# Fitting a nanobody to radial spoke head 14 homolog

The surface this nanobody covers is mostly helical, with loop residues along its edge. Glutamates and glutamines are plentiful there, mixed with valines and phenylalanines, so a binder meets both polar groups and hydrocarbon. It belongs to radial spoke head 14 homolog from Percomorphaceae, and the sequence shown may be a single domain of that protein.

Target: PEHPQNQREDSYLILMDPNRAPVAFGRRAVPQLFEQLQVQDPAHKVRALTSLCDLVHDPERLYQTVTGGFLEQLQVQLQDEDDAVRSKTCELLHLVMNHSIGR

Starting nanobody: QVQLQESGGGTVQPGGSLKLSCSAAPEDTEFLRGMGWFRQAPGQEREFVAGIYLDTGNTYYADSVKGRFTISRDNAMNAVYLQMNSVKAEDTAVYYCAALRLYLQISRPKNYAYWGQGTQVTVSS

Predicted complex (target, then binder):
Amino acid sequence: PEHPQNQREDSYLILMDPNRAPVAFGRRAVPQLFEQLQVQDPAHKVRALTSLCDLVHDPERLYQTVTGGFLEQLQVQLQDEDDAVRSKTCELLHLVMNHSIGR
Amino acid sequence: QVQLQESGGGTVQPGGSLKLSCSAAPEDTEFLRGMGWFRQAPGQEREFVAGIYLDTGNTYYADSVKGRFTISRDNAMNAVYLQMNSVKAEDTAVYYCAALRLYLQISRPKNYAYWGQGTQVTVSS
Repeated sequence: PEHPQNQREDSYLILMDPNRAPVAFGRRAVPQLFEQLQVQDPAHKVRALTSLCDLVHDPERLYQTVTGGFLEQLQVQLQDEDDAVRSKTCELLHLVMNHSIGR
Repeated sequence: QVQLQESGGGTVQPGGSLKLSCSAAPEDTEFLRGMGWFRQAPGQEREFVAGIYLDTGNTYYADSVKGRFTISRDNAMNAVYLQMNSVKAEDTAVYYCAALRLYLQISRPKNYAYWGQGTQVTVSS
């Protein structure tokens, strides 16, 4: 996928990938995706988690996820009744842990 | 430990309006993810009325109150309000404020870590 350094605008309104959820601008991006995990069906949850996986490659978004208490939230998602949600949650957690500890 | 204080309950005529408030210490609100209002009438289960996720500002309402009740918060996030308009007899209940520590489904009472003591709303006819 296209990933220019001005991706902020590309991520917000023109995300047409059916495997990903739309991403809000700025500080609301991460919280809104976590909120969607609580109000959407399993397919939508997987798309939100996939977008989170993309976001945590950005150091600023990774920092927001770690310092904002969202790691505890991911433990909740590991208990989701849907297998795909649990699997994508594990993938996200793996990404966060690898980036956070400098691996 | 978060302490939630409700206020604003009382008696109101059918068709009237009432505003409930729920406050917490400012340092407590920094780690909360959401706040909600629930109500319980005698002999009934506690039911969801309205909720707001604090980071996003998104609001949610039970079908029975949509269009009549509005949940809001102040700019400092120290208080959450429930504006009750066009009240009906069936709105008579004890109203509870509650707070989420995690992003969990906003309509489920079991998801809320902190609860106020409740404030009585009576719609007299």

Residues are numbered sequentially along each chain, without an antibody numbering scheme. Every structure and binding effect described here is computed, and none is measured.

At the start, the nanobody's CDR2 gathers around the target's E35, with hydrogen bonds from T56, N58 and Y60. CDR3 lies across the target's F34, F70, E72, Q73 and V76, while CDR1 reaches its G68. All mutations are in the nanobody. Each variant is built from, and compared with, the best design so far: the incumbent.

## R33S/Q105D

R33 in CDR1 hydrogen-bonds to the backbone of the target's G68, and Q105 in CDR3 only grazes the target's Q38. The variant is predicted to bind worse, with no reliable placement on the target. Serine is probably too short to reach G68, but the added aspartate could matter too.

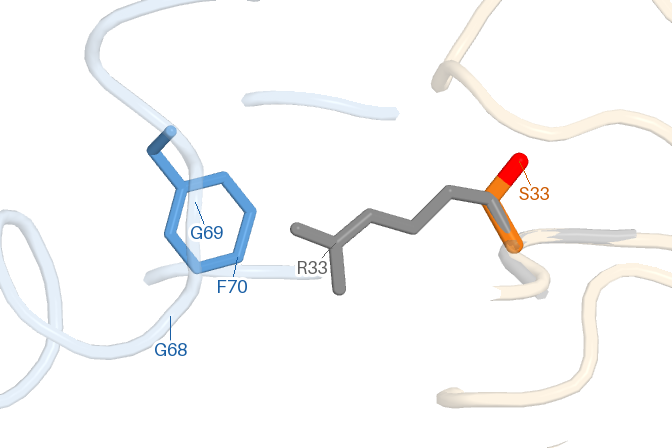
R33S near the target's G68, G69 and F70, overlaid on the incumbent's pose, with the old side chain gray, the new one orange and target residues blue. In every panel, a dashed line is a polar contact in that particular model; the discussion ignores those that don't recur across predictions.

## Y53N/R101Y

Y53 in CDR2 rests against the target's E35, while R101 in CDR3 forms a salt bridge with its E72. The modelled interface deteriorates, and the pose becomes uncertain. Tyrosine cannot replace arginine's positive charge, a plausible cost that can't be separated from Y53N.

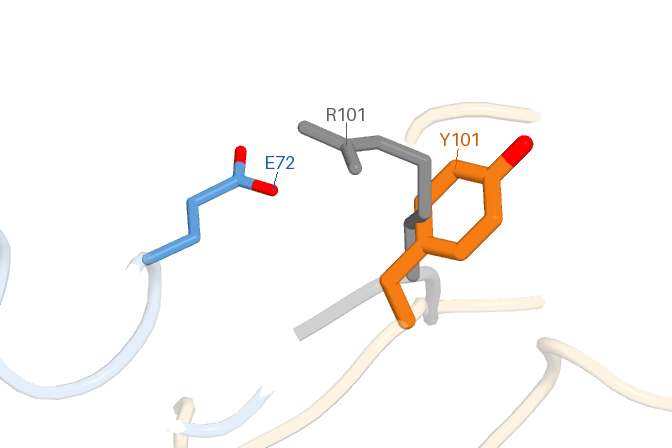
R101Y and the target's E72, overlaid on the incumbent's pose.

## Y53L/Y103L/L104F

Y53 touches the target's E35, and L104 its V76. Y103 sits among the target's F34, E35, F70 and Q73, with backbone hydrogen bonds to Q38 and Q73. Together the mutations are expected to reduce affinity. No dependable pose emerges; losing the well-surrounded ring at 103 is one suspect among three.

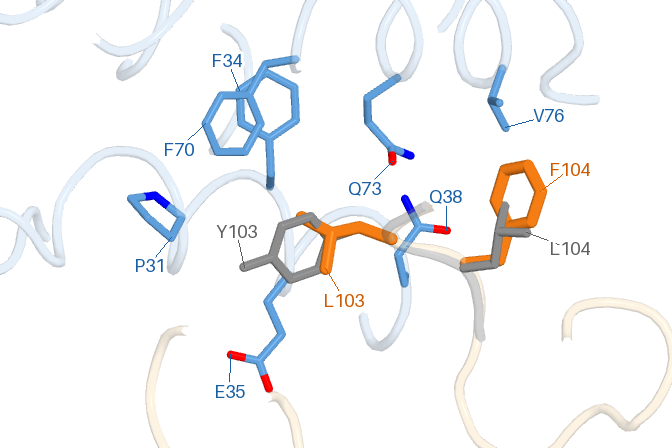
Y103L and L104F near the target's F34, E35, F70, Q73 and V76, overlaid on the incumbent's pose.

## R33L/L102E

This variant changes R33, the hydrogen-bond partner of the target's G68, and L102, which lies against the target's E72. The pair is predicted to be damaging, and the binding position is unresolved. Leucine's side chain cannot donate a hydrogen bond, and a glutamate beside E72 may be repelled.

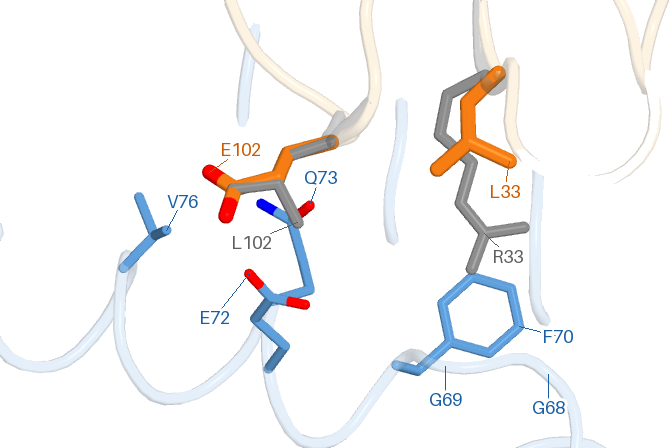
R33L and L102E near the target's G68, E72, Q73 and V76, overlaid on the incumbent's pose.

## R33K/L104I

Both swaps are conservative: R33, bonded to the target's G68, stays positive, and L104, against its V76, stays hydrophobic. The variant is predicted to bind worse and has no trustworthy pose. Shape may matter at either position, since lysine lacks arginine's flat, hydrogen-bonding head and isoleucine branches nearer the backbone than leucine.

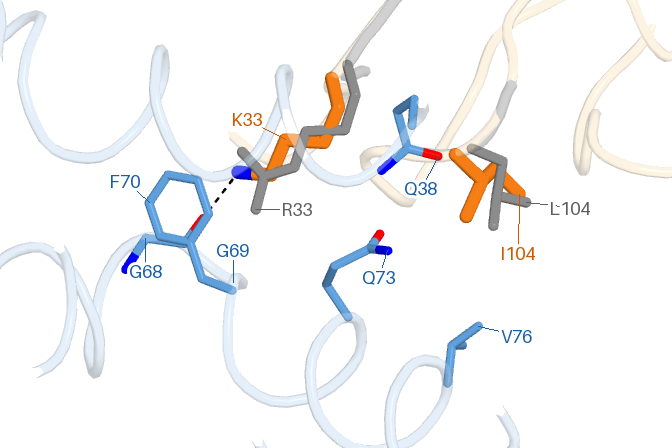
R33K and L104I with the target's Q38, G68, Q73 and V76.

## L102N/Q105D

In CDR3, L102 leans on the target's E72 and Q105 brushes its Q38. These mutations are expected to hurt, leaving the docking uncertain. Asparagine offers less hydrocarbon for packing and aspartate brings charge to an already acidic surface, so either could be responsible. The starting design remains the incumbent.

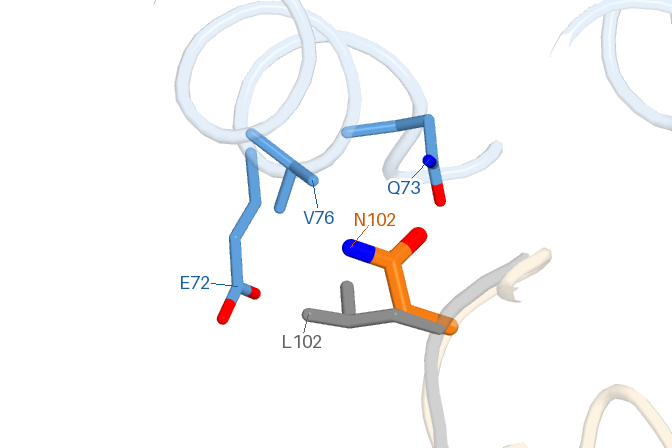
L102N near the target's E72, Q73 and V76, overlaid on the incumbent's pose.

## Y53G

Y53 loses its entire side chain, and with it the ring that rests on the target's E35. The modelled interface improves, and this variant becomes the incumbent.

G53 makes only faint contact with the target's E35 and Q38, but the pose shifts. The nanobody's N58 and Y60 give up their hydrogen bonds to E35, while its R33 gains a backbone hydrogen bond to Q38 and its D55 gains one to E35. That leaves the negative D55 close to the negative E35. The tyrosine may have been blocking a better seating: a residue can touch the target and still be in the way.

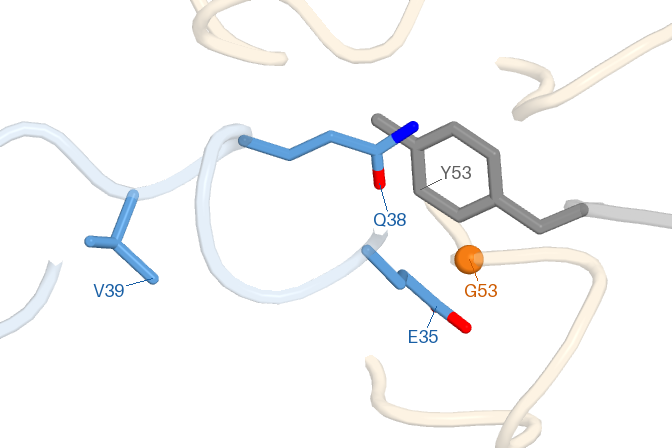
Y53G beside the target's E35, Q38 and V39.

## F31I/N58S/L102Y

In the incumbent, F31 in CDR1 has no lasting target contact, N58 just skims the target's E35, and L102 lies against its E72 and Q73. The combination is expected to enhance affinity, and all three mutations carry forward.

Neither I31 nor S58 holds a steady contact. Y102 spans the target's E72, Q73 and V76, and the nanobody's L104 settles against V76 too. The broader ring is the likeliest contributor, though this variant doesn't isolate it.

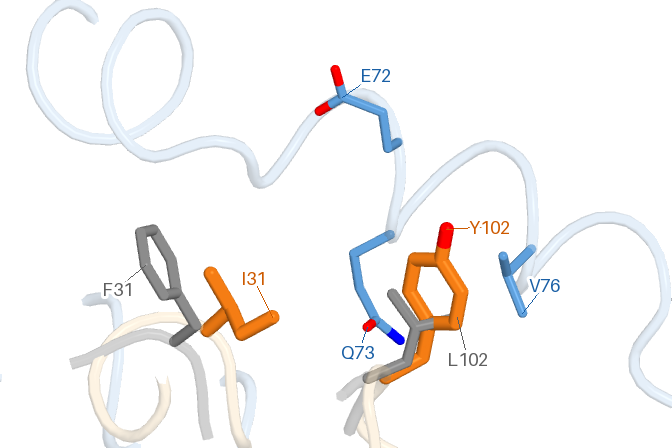
L102Y and F31I, with the target's E72, Q73 and V76.

## Q105D

Q105 now rests against Q40 in a target loop, and here it changes alone. The mutation is predicted to be damaging. D105 touches both V39 and Q40 on the target, but the nanobody's Y102 loses contact with Q73. A shorter, charged side chain may tug CDR3 out of its preferred position, so a new contact need not be a net gain.

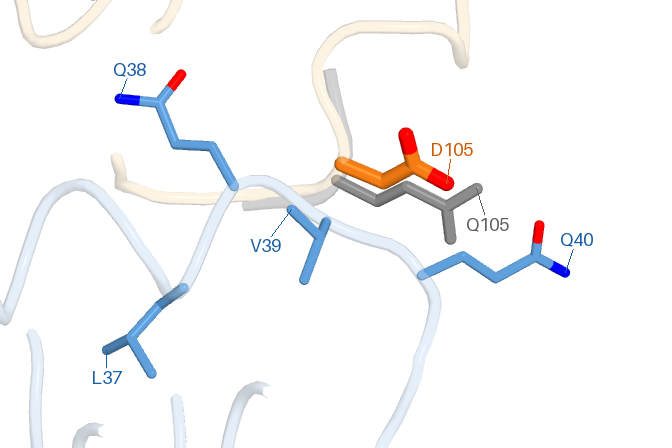
Q105D beside the target's L37, Q38, V39 and Q40.

## Y102N/Q105D

Y102 covers the target's E72, Q73 and V76, and Q105 meets its Q40. This variant is predicted to bind much worse, without a credible pose. Q105D alone is milder, which suggests that exchanging the ring at 102 for a small amide adds a cost of its own.

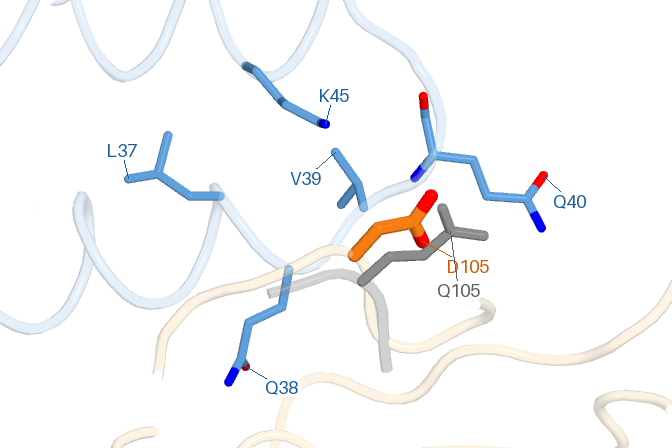
Q105D with the target's Q38, V39, Q40 and K45.

## Y103S

Y103 nestles among the target's F34, E35, Q38, F70 and Q73, and its backbone hydrogen-bonds to Q73. With serine there, the modelled interface deteriorates sharply and the nanobody can't be placed with confidence. Serine keeps a hydroxyl but fills little of the space, so the ring's packing against the phenylalanines and their neighbors is probably what matters.

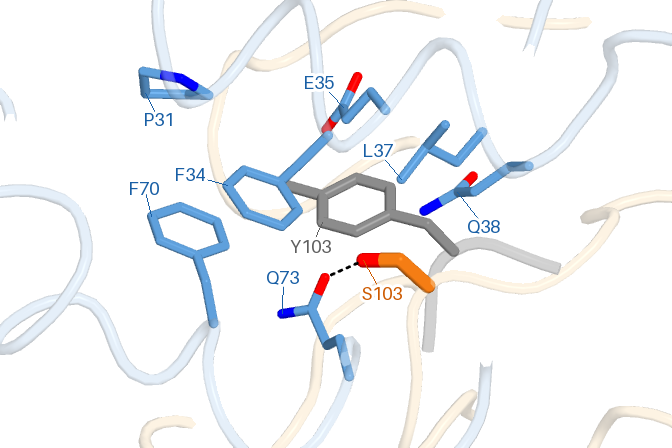
Y103S among the target's F34, E35, Q38, F70 and Q73.

## G34A/Q105D

The nanobody's G34, in CDR1, lightly touches the target's Q38, while Q105 sits against Q40. The pair is expected to reduce affinity greatly.

A34 still only grazes Q38, and D105 again meets V39 and Q40. Elsewhere, backbone hydrogen bonds from the nanobody's R33 to Q38 and from its L54 to E35 disappear, as does its L100 contact with Q38. Q105D alone causes none of these losses, so even an added methyl at 34 may disturb the close fit.

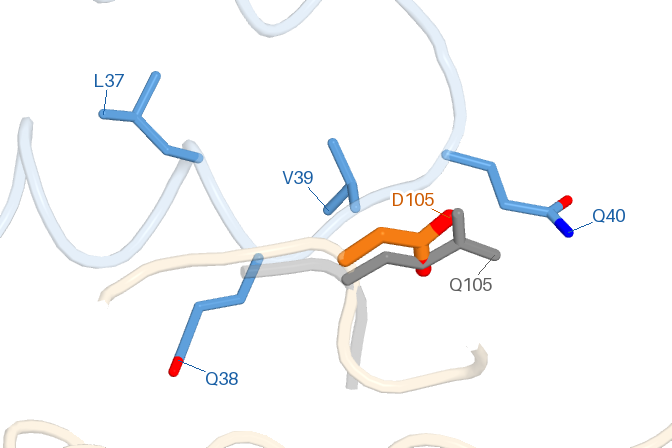
Q105D near the target's L37, Q38, V39 and Q40.

## G53L/L54M/Y102N

G53 sits lightly by the target's E35 and Q38, L54's backbone bonds to E35, and Y102 lies over E72, Q73 and V76. These changes are expected to hurt badly, and no convincing pose remains. Refilling position 53 and removing the ring at 102 are both plausible causes, while the effect of L54M is unknown.

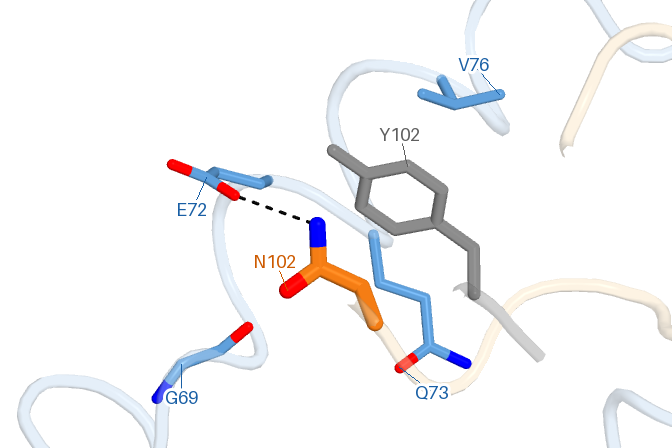
Y102N with the target's G69, E72, Q73 and V76.

## D55G/Y60F/L104G

D55 lies against the target's like-charged E35 and bonds to it through the backbone; Y60 contacts the target's V39, and L104 its V76. The variant is predicted to bind far worse, with its position left in doubt. Any relief from removing the charge may be outweighed by two flexible glycines, the lost leucine or the missing tyrosine hydroxyl.

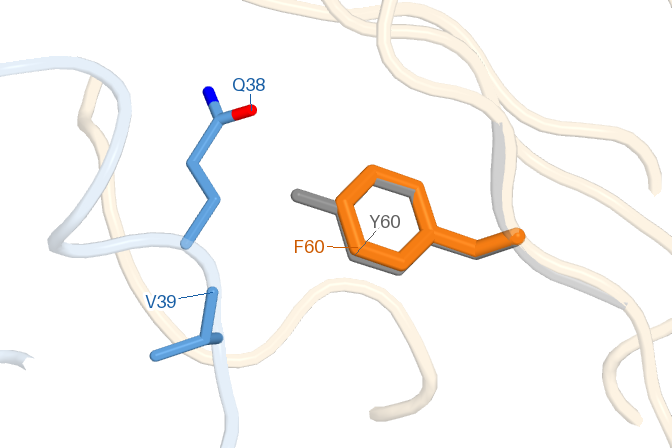
Y60F by the target's Q38 and V39, overlaid on the incumbent's pose.

## L104I

L104, which presses against the target's V76, becomes its isomer. The swap is predicted to be very damaging, and no reliable pose survives it. With size and hydrophobicity essentially unchanged, shape is the likely reason: isoleucine's early branch may crowd the loop or meet V76 poorly.

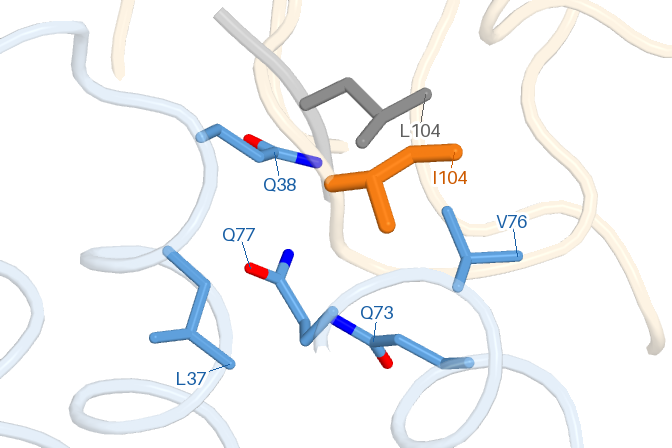
L104I with the target's L37, Q38, Q73, V76 and Q77.

## Q105K

Q105, the neighbor of the target's Q40, takes a positive charge this time. The modelled interface deteriorates markedly. K105 still contacts Q40 but comes close to the target's K45, and the nanobody's D55 loses its packing against E35. Repulsion between the lysines is a reasonable explanation. Since aspartate also falls short, neutral glutamine seems to suit this spot better than either charge.

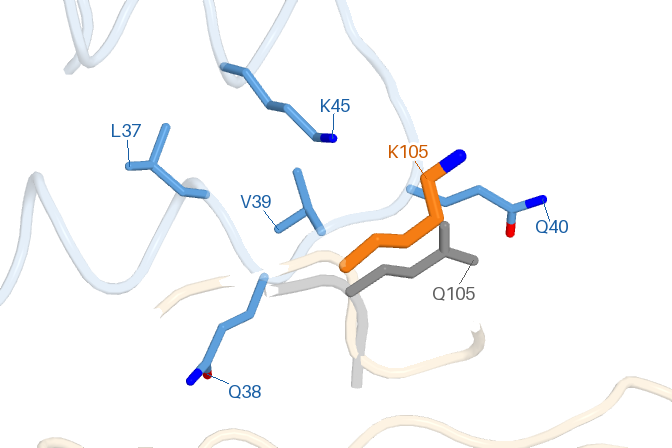
Q105K near the target's Q38, V39, Q40 and K45.

## Y102K

Lysine replaces the Y102 ring that stretches across the target's E72, Q73 and V76. This is expected to reduce affinity steeply, and the docking becomes unreliable. Lysine could in principle pair with E72, but the position appears to need a broad packing surface more than a complementary charge.

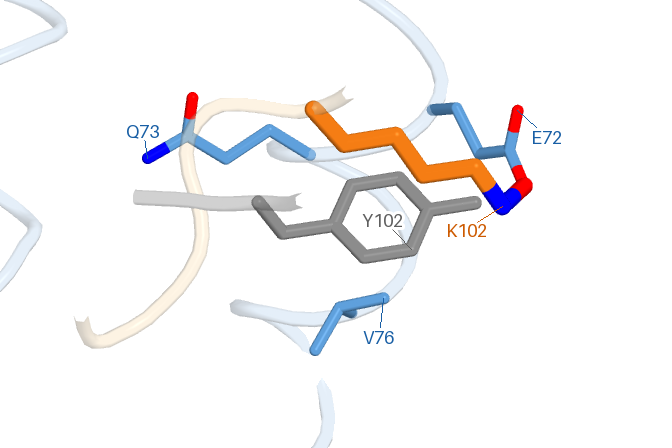
Y102K facing the target's E72, Q73 and V76.

## Y60I

Y60 in CDR2 rests on the target's V39. With isoleucine in its place, the nanobody is predicted to bind much worse and has no well-defined pose. Isoleucine might seem a natural partner for valine, but it may lack the reach. Phenylalanine also appears in a losing variant, so the contacts don't settle which part of tyrosine matters.

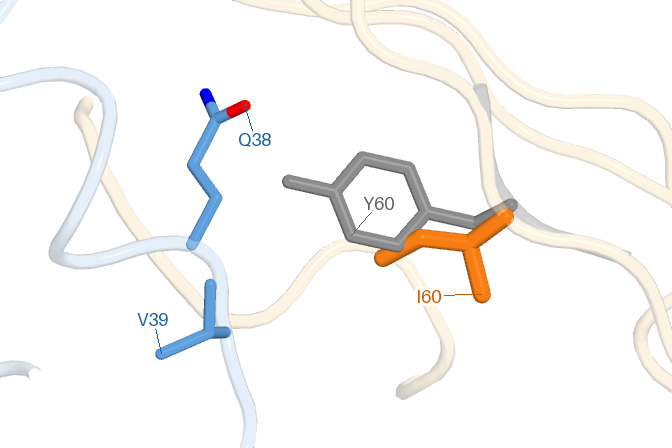
Y60I near the target's Q38 and V39, overlaid on the incumbent's pose.

## D55F/Y102F

D55 presses against the target's E35, acid beside acid, and bonds to it through the backbone. Y102 covers the target's E72, Q73 and V76. The modelled interface improves greatly, and this variant becomes the incumbent.

F55 keeps the backbone hydrogen bond to E35 and lays its ring against the target's R28, P31 and Q32. F102 retains the tyrosine's contacts, and the nanobody's I106 gains packing against the target's Q38. Trading likely repulsion for ring packing makes D55F the more probable driver, although neither mutation is tested alone.

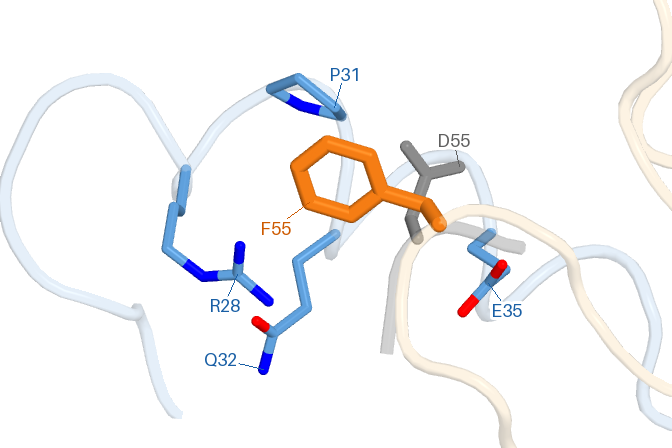
D55F with the target's R28, P31, Q32 and E35.

## The resulting design

The best design overall carries F31I/Y53G/D55F/N58S/L102F. It is predicted to bind far better than the starting nanobody, and its modelled interface is a confident one.

Final nanobody: QVQLQESGGGTVQPGGSLKLSCSAAPEDTEILRGMGWFRQAPGQEREFVAGIGLFTGSTYYADSVKGRFTISRDNAMNAVYLQMNSVKAEDTAVYYCAALRFYLQISRPKNYAYWGQGTQVTVSS

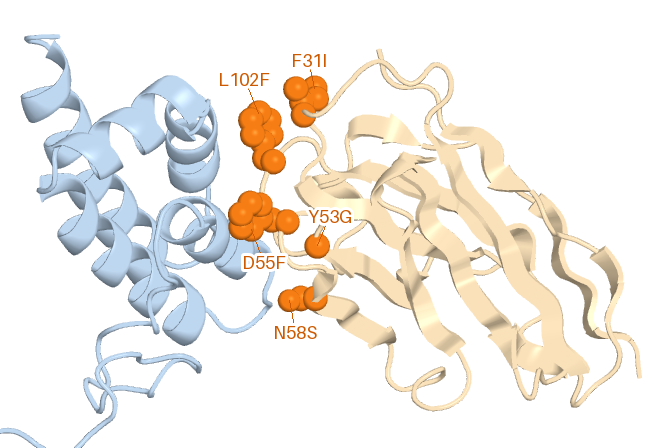
The whole final complex, with the target pale blue, the nanobody pale orange and side chains that differ from the start as orange spheres.

## What this target wants

The predictions favor aromatic rings laid against the target's helices. The nanobody's Y103 fills the space by the target's F34 and F70, and tyrosine or phenylalanine at 102 spans the target's E72, Q73 and V76. Phenylalanine at 55, covering the target's R28, P31 and Q32, belongs to the best combination. The models also prefer leucine to isoleucine at 104, opposite the target's V76, and tyrosine at 60, opposite its V39.

Near the target's E35 and Q38, they favor a close backbone approach, with glycine at the nanobody's 53 and probably 34. In the final model, the nanobody's L54, F55 and T56 hydrogen-bond to E35, and its R33 and I106 to Q38. Its R101 forms a salt bridge with the target's E72, and its R108 and K110 with E81, though none of these bridges is tested in isolation.

The predictions argue against a small side chain at the nanobody's 103, a small polar or charged one at 102, and either charge at 105, where glutamine fits beside the target's Q40. An acid next to the target's E35 also looks best avoided.